# A nanobody against a YbjN domain-containing protein

The starting design is a nanobody (VHH) modelled against a YbjN domain-containing protein from Pseudomonadota. Nothing here is measured: every structure and every effect on binding is a prediction.

Target sequence: MAIDLAEVSEFNDNALQVVERVVTAAKLQFEWFSSDDIAAEYKGRWGSYQLWFAVRKDVQVMHVSCGLDLHVSEAKFGDLYPLLAKINERLWLGHFDVWHEEGQPNWRHAVVFREGPVPNDQQISEIVGAAIDDCERYFPAFREVLQCGTDPDIALAAAITDTIGEA

Starting nanobody: QVQLQESGGGLVQAGGSLRLSCAASGRTIFIYRVGWFRQAPGTEREFVAAISWRSGNTYYADSVKGRFTISIDKAKNTVYLQMNSLKPEDTAVYYCAASVNPMAPSKYNYWGQGTQVTVSS

The predicted pose of the binder on its target:
């Protein structure tokens, strides 16, 4: 039995339908921006996060990003890069980056599904969960480095421990 | 959804000035870039200027450099186009547009209704 090109195209189209089901079940506000992308908003502890899911049908890849509601001025990129490196070595899924032109820190991940099924509901839910959890966990470290000039190792240690109050 | 409302168009004599406003509302957290475009009758819509929502970086078409200035008031979610030294060739409907695509910020997803600018000689 052989899979023809029509079935491959259907798999690509279905990837964003899976995303729609997952964000709907999570009760996120979302919108189709085109036939090739969906955006959703997650209102987190520290602010709103911008989720974006885009499919490139020609390479059968879905890009996922989750933007932090923070601004990085060009003068601050050098302070940010050591923090990015130190956070990213701890991640199993996705990575933090910055949209340099726009000055926005973000979480990014890509899924390749050529010659296979699109990600299922549980896989997409796990990706969304990882993006949100990582953004929630590390947002304070980004803020401390960017706004307070805190040493990246100190900012990261505080974010990892979830230190509360004066203990 | 992002909604865009242009204002500030009108009739002005050559050499004069106008300031266009683009008020963004709705889910503005999705915006990466806001641009101004214009279209005269019988022509294709052309790029005028754009500003990055968070960084404030600006971009201008060669035909307007030095005469037009784009700016943003983040507290009001409003983008301005200050148009100085206006020429009859600047006569057009001016459209505000917003990009929500982080990997292709020059791809504009939302458009306003447009505001007429007429420059008389």
């Amino acid at each position: 039995m052989a899979i023809d090109l029509a079935e491959v195209s259907e798999f690509n189209d279905n990837a964003l339908q899976v995303v729609e089901r997952v964000v709907t079940a999570a009760k996120l506000q979302f919108e189709w921006f085109s036939s090739d992308d969906i955006a959703a908003e997650y209102k987190g502890r520290w602010g709103s996060y911008q989720l974006w899911f885009a499919v490139r049908k020609d390479v059968q890849v879905m890009h996922v990003s989750c933007g932090l509601d923070l601004h990085v001025s060009e003068a601050k990129f050098g302070d940010l890069y050591p923090l990015l490196a130190k956070i990213n070595e701890r991640l199993w899924l996705g990575h933090f980056d910055v949209w340099h032109e726009e000055g926005q820190p973000n979480w990014r991940h890509a899924v390749v599904f050529r010659e296979g099924p699109v990600p299922n509901d549980q896989q997409i839910s796990e990706i969304v969960g990882a993006a949100i959890d990582d953004c929630e966990r590390y947002f304070p470290a980004f803020r401390e480095v960017l706004q307070c000039g805190t040493d990246p190792d100190i900012a990261l240690a505080a974010a990892i421990t979830d230190t509360i109050g004066e203990a | 959804q992002v909604q865009l409302q242009e204002s500030g168009g009108g009739l002005v004599q050559a050499g004069g000035s106008l300031r266009l406003s683009c008020a963004a509302s709705g889910r503005t957290i999705f915006i990466y870039r806001v641009g101004w475009f214009r279209q005269a009758p019988g022509t294709e819509r052309e790029f005028v200027a754009a500003i990055s929502w968070r960084s404030g970086n600006t971009y201008y078409a060669d035909s307007v450099k030095g005469r037009f200035t784009i700016s943003i008031d983040k507290a009001k979610n409003t983008v301005y186009l200050q148009m100085n030294s206006l020429k009859p060739e600047d006569t057009a409907v001016y459209y505000c547009a917003a990009s929500v695509n982080p990997m292709a910020p020059s791809k504009y997803n939302y458009w306003g209704q447009g505001t007429q600018v007429t420059v008389s000689s």

Numbering runs sequentially along each chain, without an antibody scheme.

The nanobody lies across the target's strands and reaches a neighbouring helix. In CDR1, its F30 rests on target F33, A39, A40, E41 and Q50. CDR3 covers target F33, W52, H63 and W99. Binder R33 forms salt bridges with the helical target residues E101 and E102, to which CDR2 adds hydrogen bonds.

Each step makes one replacement in the parent sequence, meaning the best design so far.

## 1. Y110M

Is Y110M, in CDR3, a good idea or a bad idea for binding?

A good idea: predicted affinity rises. Y110 packs on target F33 and hydrogen-bonds to target E31. Methionine gives up that bond but keeps the packing, perhaps because a flexible, nonpolar chain fits the ring well. Binder Y32 also gains contact with target Q50, and binder P105 with target E102. M110 enters the parent sequence.

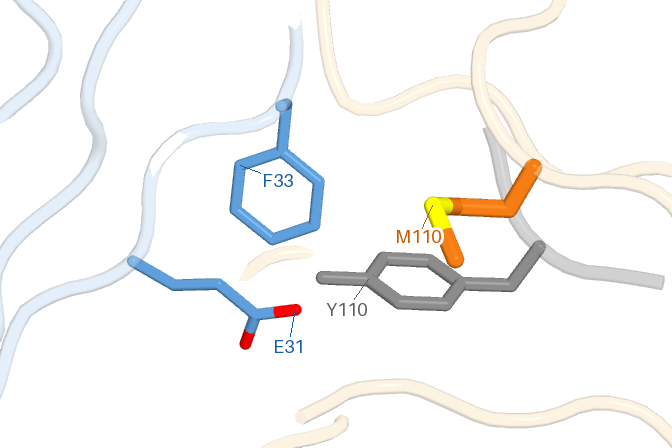
Y110M beside target E31 and F33, with the old side chain gray, the new one orange and target residues blue. The close-ups each come from a single predicted structure, whose polar contacts are dashed; the description keeps to bonds found in a majority of the models.

## 2. V100A

Can the V100A variant out-bind the parent sequence?

Yes, it is predicted to. This CDR3 residue lies against target F33 as either valine or alanine, so the contacts do not explain the gain. One possibility is that a lone methyl group sits more comfortably in a tight space. A100 is carried forward.

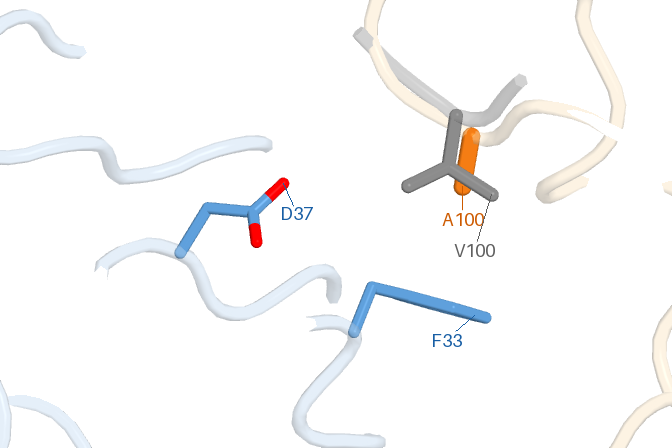
V100A with target F33 and D37.

## 3. F30L

Does F30L, in the binder's CDR1, leave binding unchanged?

No, computed binding goes down. The phenylalanine spans target E31, F33, A39, A40 and E41. Leucine keeps most of this patch but misses E41, and binder I29 loses packing on target Q50. A new salt bridge from binder R27 to target E31 does not compensate. A broad ring probably covers these strands better, and it stays.

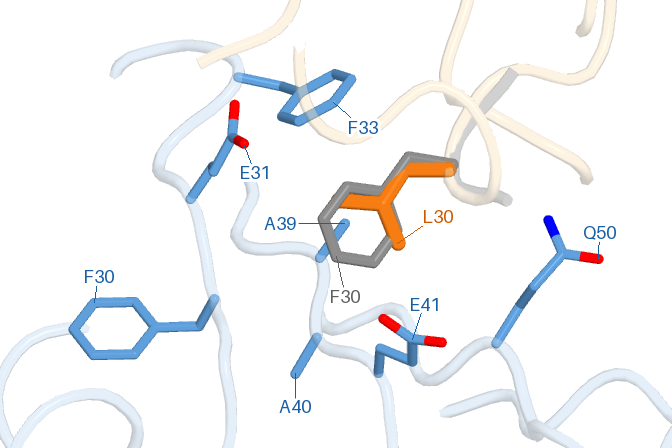
Binder F30L with target E31, F33, A39, A40 and E41.

## 4. I29L

What about I29L in CDR1: good idea or bad?

Bad; predicted binding drops. Both isomers pack on target E41, S48 and Q50 and make a backbone hydrogen bond to Q50. The contacts leave the loss unexplained, though isoleucine's branch near the backbone may help shape the loop. I29 is kept.

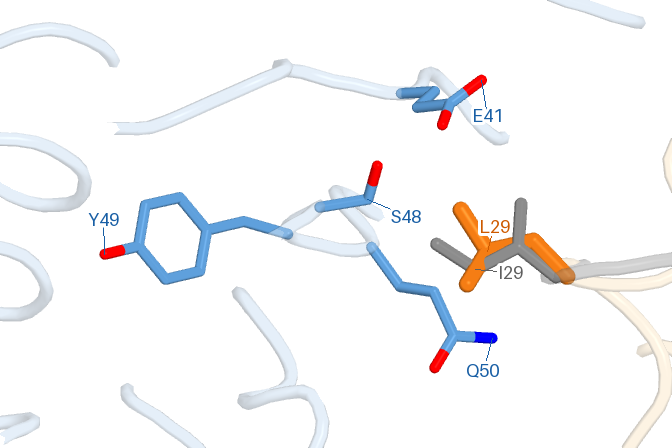
I29L among target E41, S48, Y49 and Q50.

## 5. P102M

Can P102M, in CDR3, bind better than the parent sequence?

No, it falls far short in the prediction. Proline nestles against target W52 and W99, whereas the methionine variant cannot be placed on the target with confidence. Proline's compact ring suits flat aromatic faces and stiffens the backbone, and losing either property could matter. P102 stays.

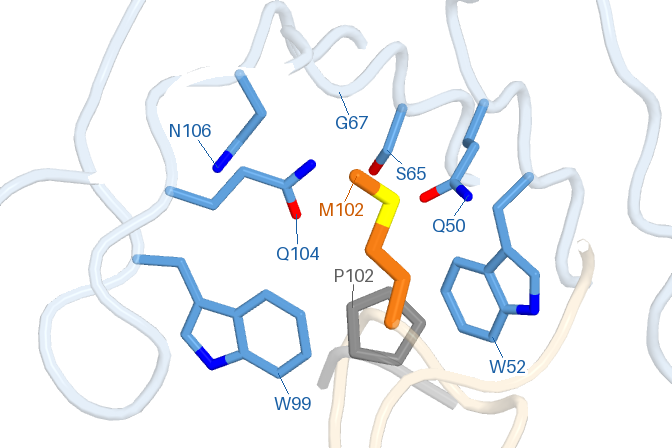
P102M near target Q50, W52, W99 and Q104.

## 6. R54S

Is binding the same after R54S in CDR2?

No, it is expected to weaken. Arginine hydrogen-bonds to target Q50 and packs on Q104, while its backbone bonds to target H71. Serine only grazes target H71 and E102, and packing by binder I29, Y32 and N109 also thins. Serine appears too short to bridge these polar residues, so R54 remains.

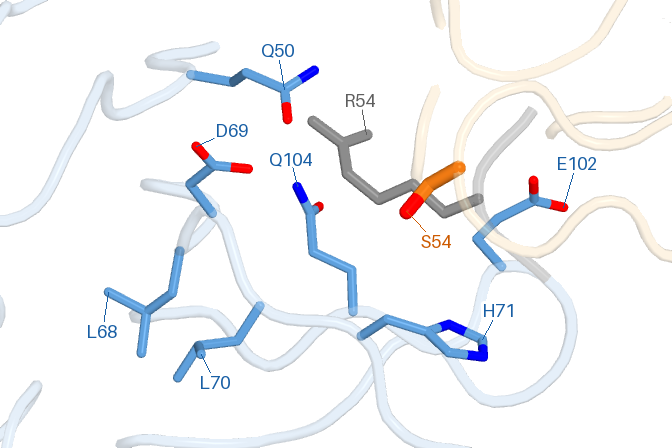
R54S with target Q50, H71, E102 and Q104.

## 7. N109G

Is N109G, in CDR3, good or bad for binding?

Neither, really: modelled binding holds about steady. Asparagine leans on target F33, which glycine scarcely reaches. Hydrogen bonds shift elsewhere, with binder R54 trading target Q50 for the backbone of L70, binder A100 gaining target W52, and binder S55 losing target E101. These changes may offset one another. The parent sequence keeps N109.

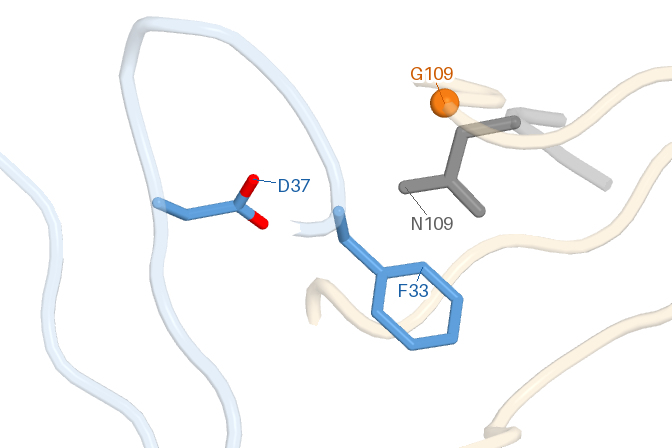
N109G beside target F33 and D37.

## 8. A100Y

Can the CDR3 variant A100Y out-bind the parent sequence?

No, its predicted binding is far weaker. Tyrosine still touches target F33, but binder N109 loses that ring, binder I29 leaves target S48, and binder V2 loses a backbone hydrogen bond to target E31. Binder R27 gains a salt bridge to E31. With alanine ahead of both valine and tyrosine, space here seems limited. A100 stays.

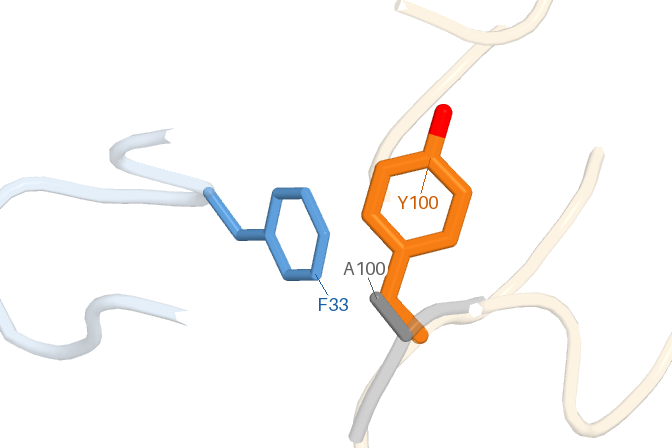
A100Y against target F33.

## 9. P105K

Does P105K, in CDR3, leave binding where it was?

No, computed affinity falls. Lysine keeps proline's packing on target E102 and adds a salt bridge to it, but binder Y32 loses its hydrogen bond to target Q104. The new charge pair may be worth less than that bond and proline's rigidity. P105 is retained.

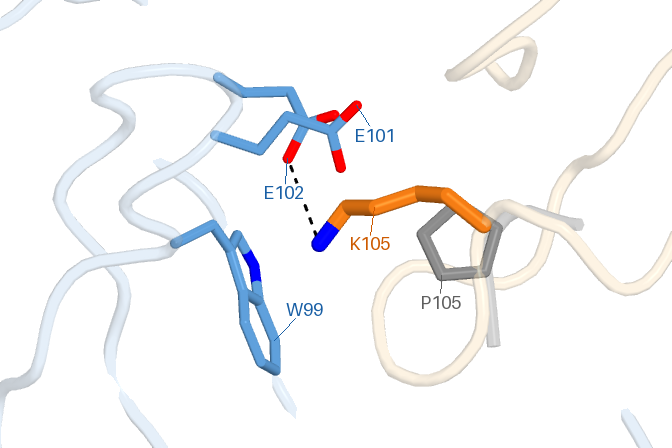
P105K near target W99, E101 and E102.

## 10. N109H

Would N109H, in CDR3, be a good move or a bad one?

Neither; predicted affinity is about the same. Histidine packs on target F33 as asparagine does and adds a hydrogen bond to target D37, while binder Q1 loses its backbone bond to target E31. Since glycine also ties, this position seems tolerant. The parent sequence is unchanged.

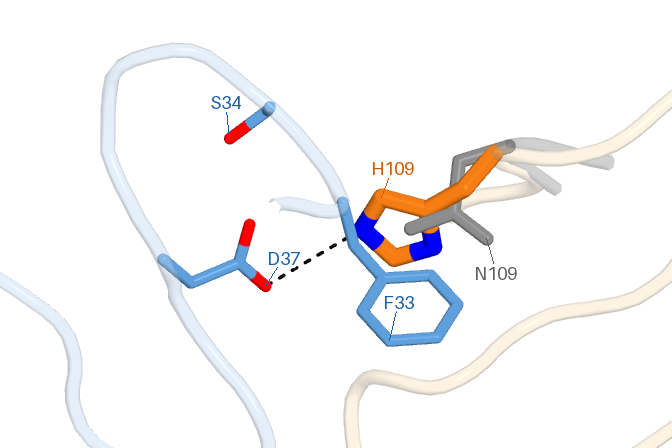
N109H with target F33, S34 and D37.

## 11. F30A

Can F30A, in the binder's CDR1, beat the parent sequence?

No, modelled binding is far weaker. Of the patch that phenylalanine covers, from target E31 to E41, alanine reaches only F33. Binder Y32 also loses its hydrogen bond to target Q104, amid other rearrangements. The decline from phenylalanine through leucine to alanine suggests that covered area matters here. The binder keeps F30.

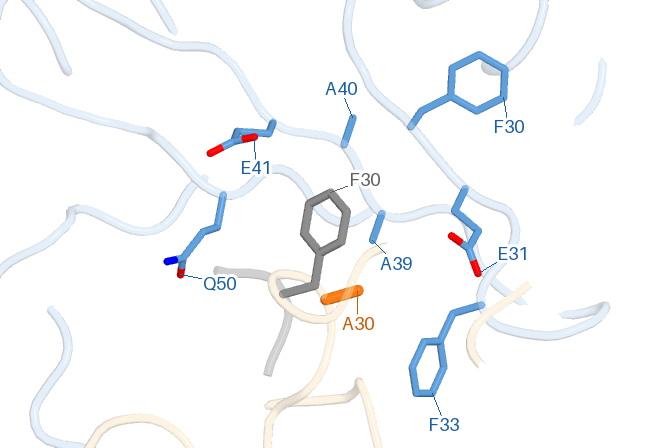
Binder F30A with target E31, F33, A39, A40 and E41.

## 12. N101Y

Does binding stay level with N101Y in CDR3?

No, it drops sharply in the prediction. Asparagine sits on target W52, but tyrosine lies against target D37 instead. Binder N109 and M110 both lose target F33, and binder V2 loses its backbone bond to target E31. The bulky ring probably disturbs how CDR3 settles. N101 stays.

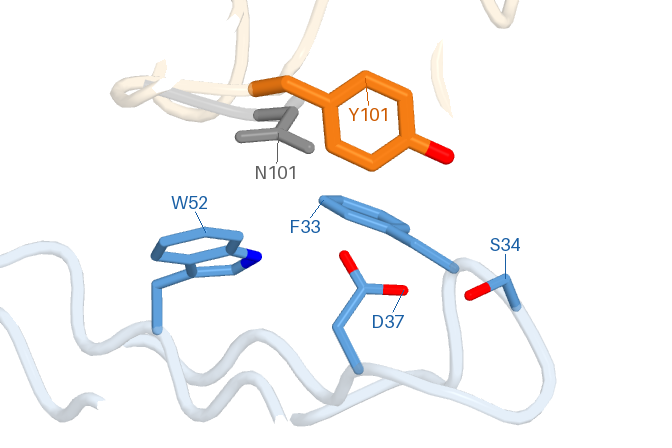
N101Y among target F33, S34, D37 and W52.

## 13. S52N

Is S52N, in CDR2, a good idea or a bad one?

A bad one, with a large predicted loss. Serine hydrogen-bonds to target E102. Asparagine does too, and it also packs on E102 and bonds to the backbone of target E101, while binder I29 loses target S48. These contacts hardly explain so large a drop; the bigger side chain may crowd the helix. S52 is kept.

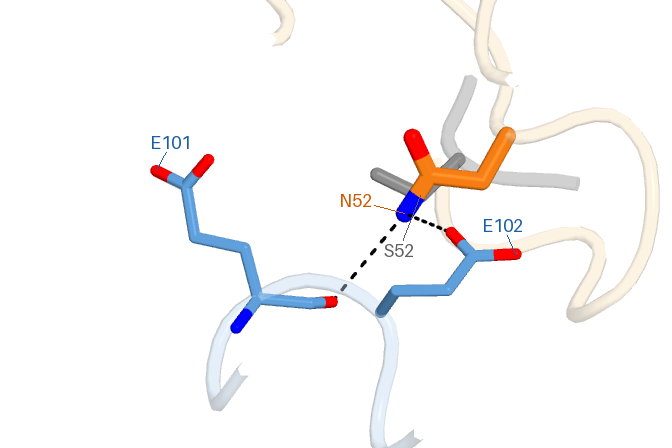
S52N beside target E101 and E102.

## 14. Y59W

Can the CDR2 variant Y59W out-bind the parent sequence?

Yes, it can, by computation. Y59 hydrogen-bonds to target E101 in the starting design, but in the parent sequence it only brushes E101 and E102. Tryptophan packs against E101, plausibly laying its wider ring along the glutamate's nonpolar stem. Although binder I29 loses contact with target S48, W59 is carried forward.

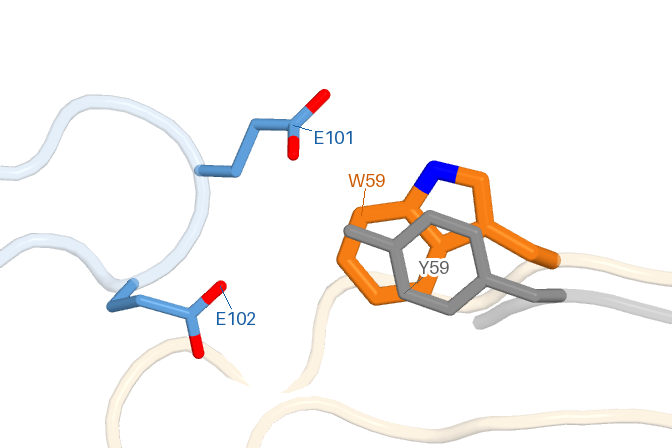
Y59W with target E101 and E102.

## 15. K107E

Does K107E, in CDR3, leave binding unchanged?

Yes, predicted binding is essentially unchanged. Neither lysine nor glutamate makes lasting contact with the target, which may be why reversing the charge matters so little. Binder I29 regains target S48 without evident benefit. K107 remains.

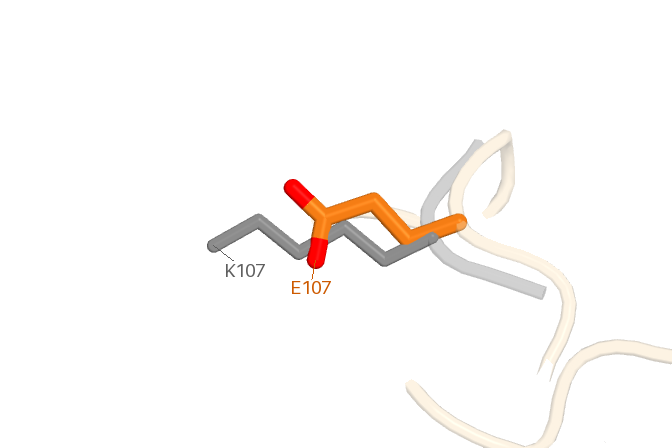
K107E, with no target residue close enough to be drawn.

## 16. I31E

Is I31E, in the binder's CDR1, good or bad for binding?

Bad: expected binding falls steeply. Isoleucine makes only glancing contact with target Q50, yet the glutamate variant has no reliable placement. So slight a contact cannot explain this. Isoleucine may support the loop, or the added negative charge may suit this acidic target poorly. I31 stays.

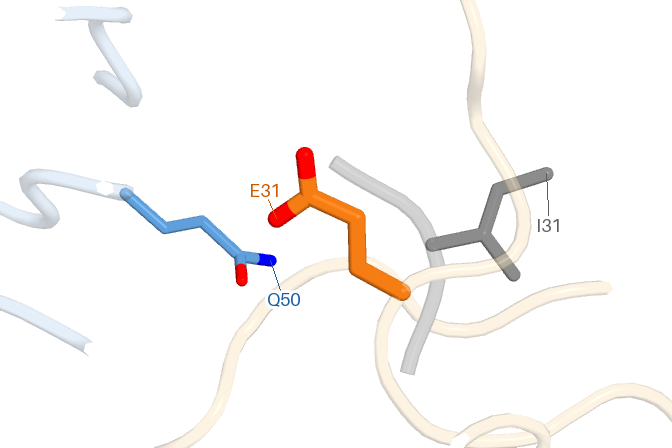
I31E near target Q50, with the variant laid onto the earlier design's pose.

## 17. S52I

Can S52I, in CDR2, outdo the parent sequence?

No, it is predicted to fall far short. Isoleucine packs on target E102 but cannot supply serine's hydrogen bond. Despite new packing elsewhere, binder I29 loses its backbone bond to target Q50, binder F30 leaves target F33, and binder R54 leaves target Q104. Asparagine keeps the E102 bond and also fares badly, so size is the likelier shared problem. S52 remains.

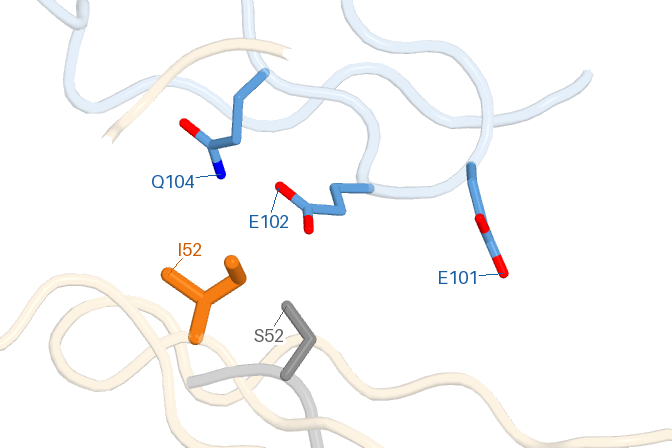
S52I with target E101, E102 and Q104.

## The resulting design

The best design comes from step 14 and carries Y110M, V100A and Y59W. It is predicted to bind far better than the start, with a confidently modelled interface.

Final nanobody: QVQLQESGGGLVQAGGSLRLSCAASGRTIFIYRVGWFRQAPGTEREFVAAISWRSGNTWYADSVKGRFTISIDKAKNTVYLQMNSLKPEDTAVYYCAASANPMAPSKYNMWGQGTQVTVSS

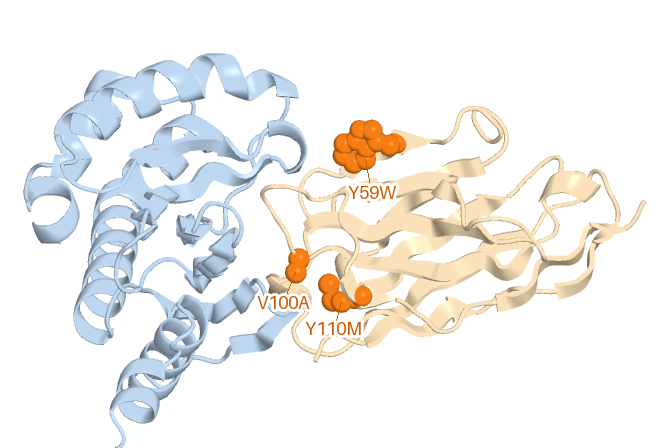
The whole final complex, with the target pale blue, the binder pale orange and side chains that differ from the start as orange spheres.

## What this target wants from a binder

On the target's strands, the predictions favor well-fitted, mostly nonpolar packing. The binder needs a broad ring at F30, isoleucine at 29, and a small A100 with a flexible M110 against target F33. Compact N101 and P102 suit the target's tryptophans, which binder M103, never varied here, also covers.

Around target E101 and E102, they favor a small hydrogen-bonding S52, a wide aromatic W59 and proline at 105, alongside the untested salt bridges of binder R33. Binder R54 supplies a long polar reach to target Q50, D69 and Q104. Binder positions 107 and 109 tolerate the replacements tried.

The predictions argue against bulk at binder positions 52, 100 and 101, shortening 30 or 54, replacing either CDR3 proline, and glutamate at 31. An added hydrogen bond or salt bridge does not by itself promise stronger predicted binding.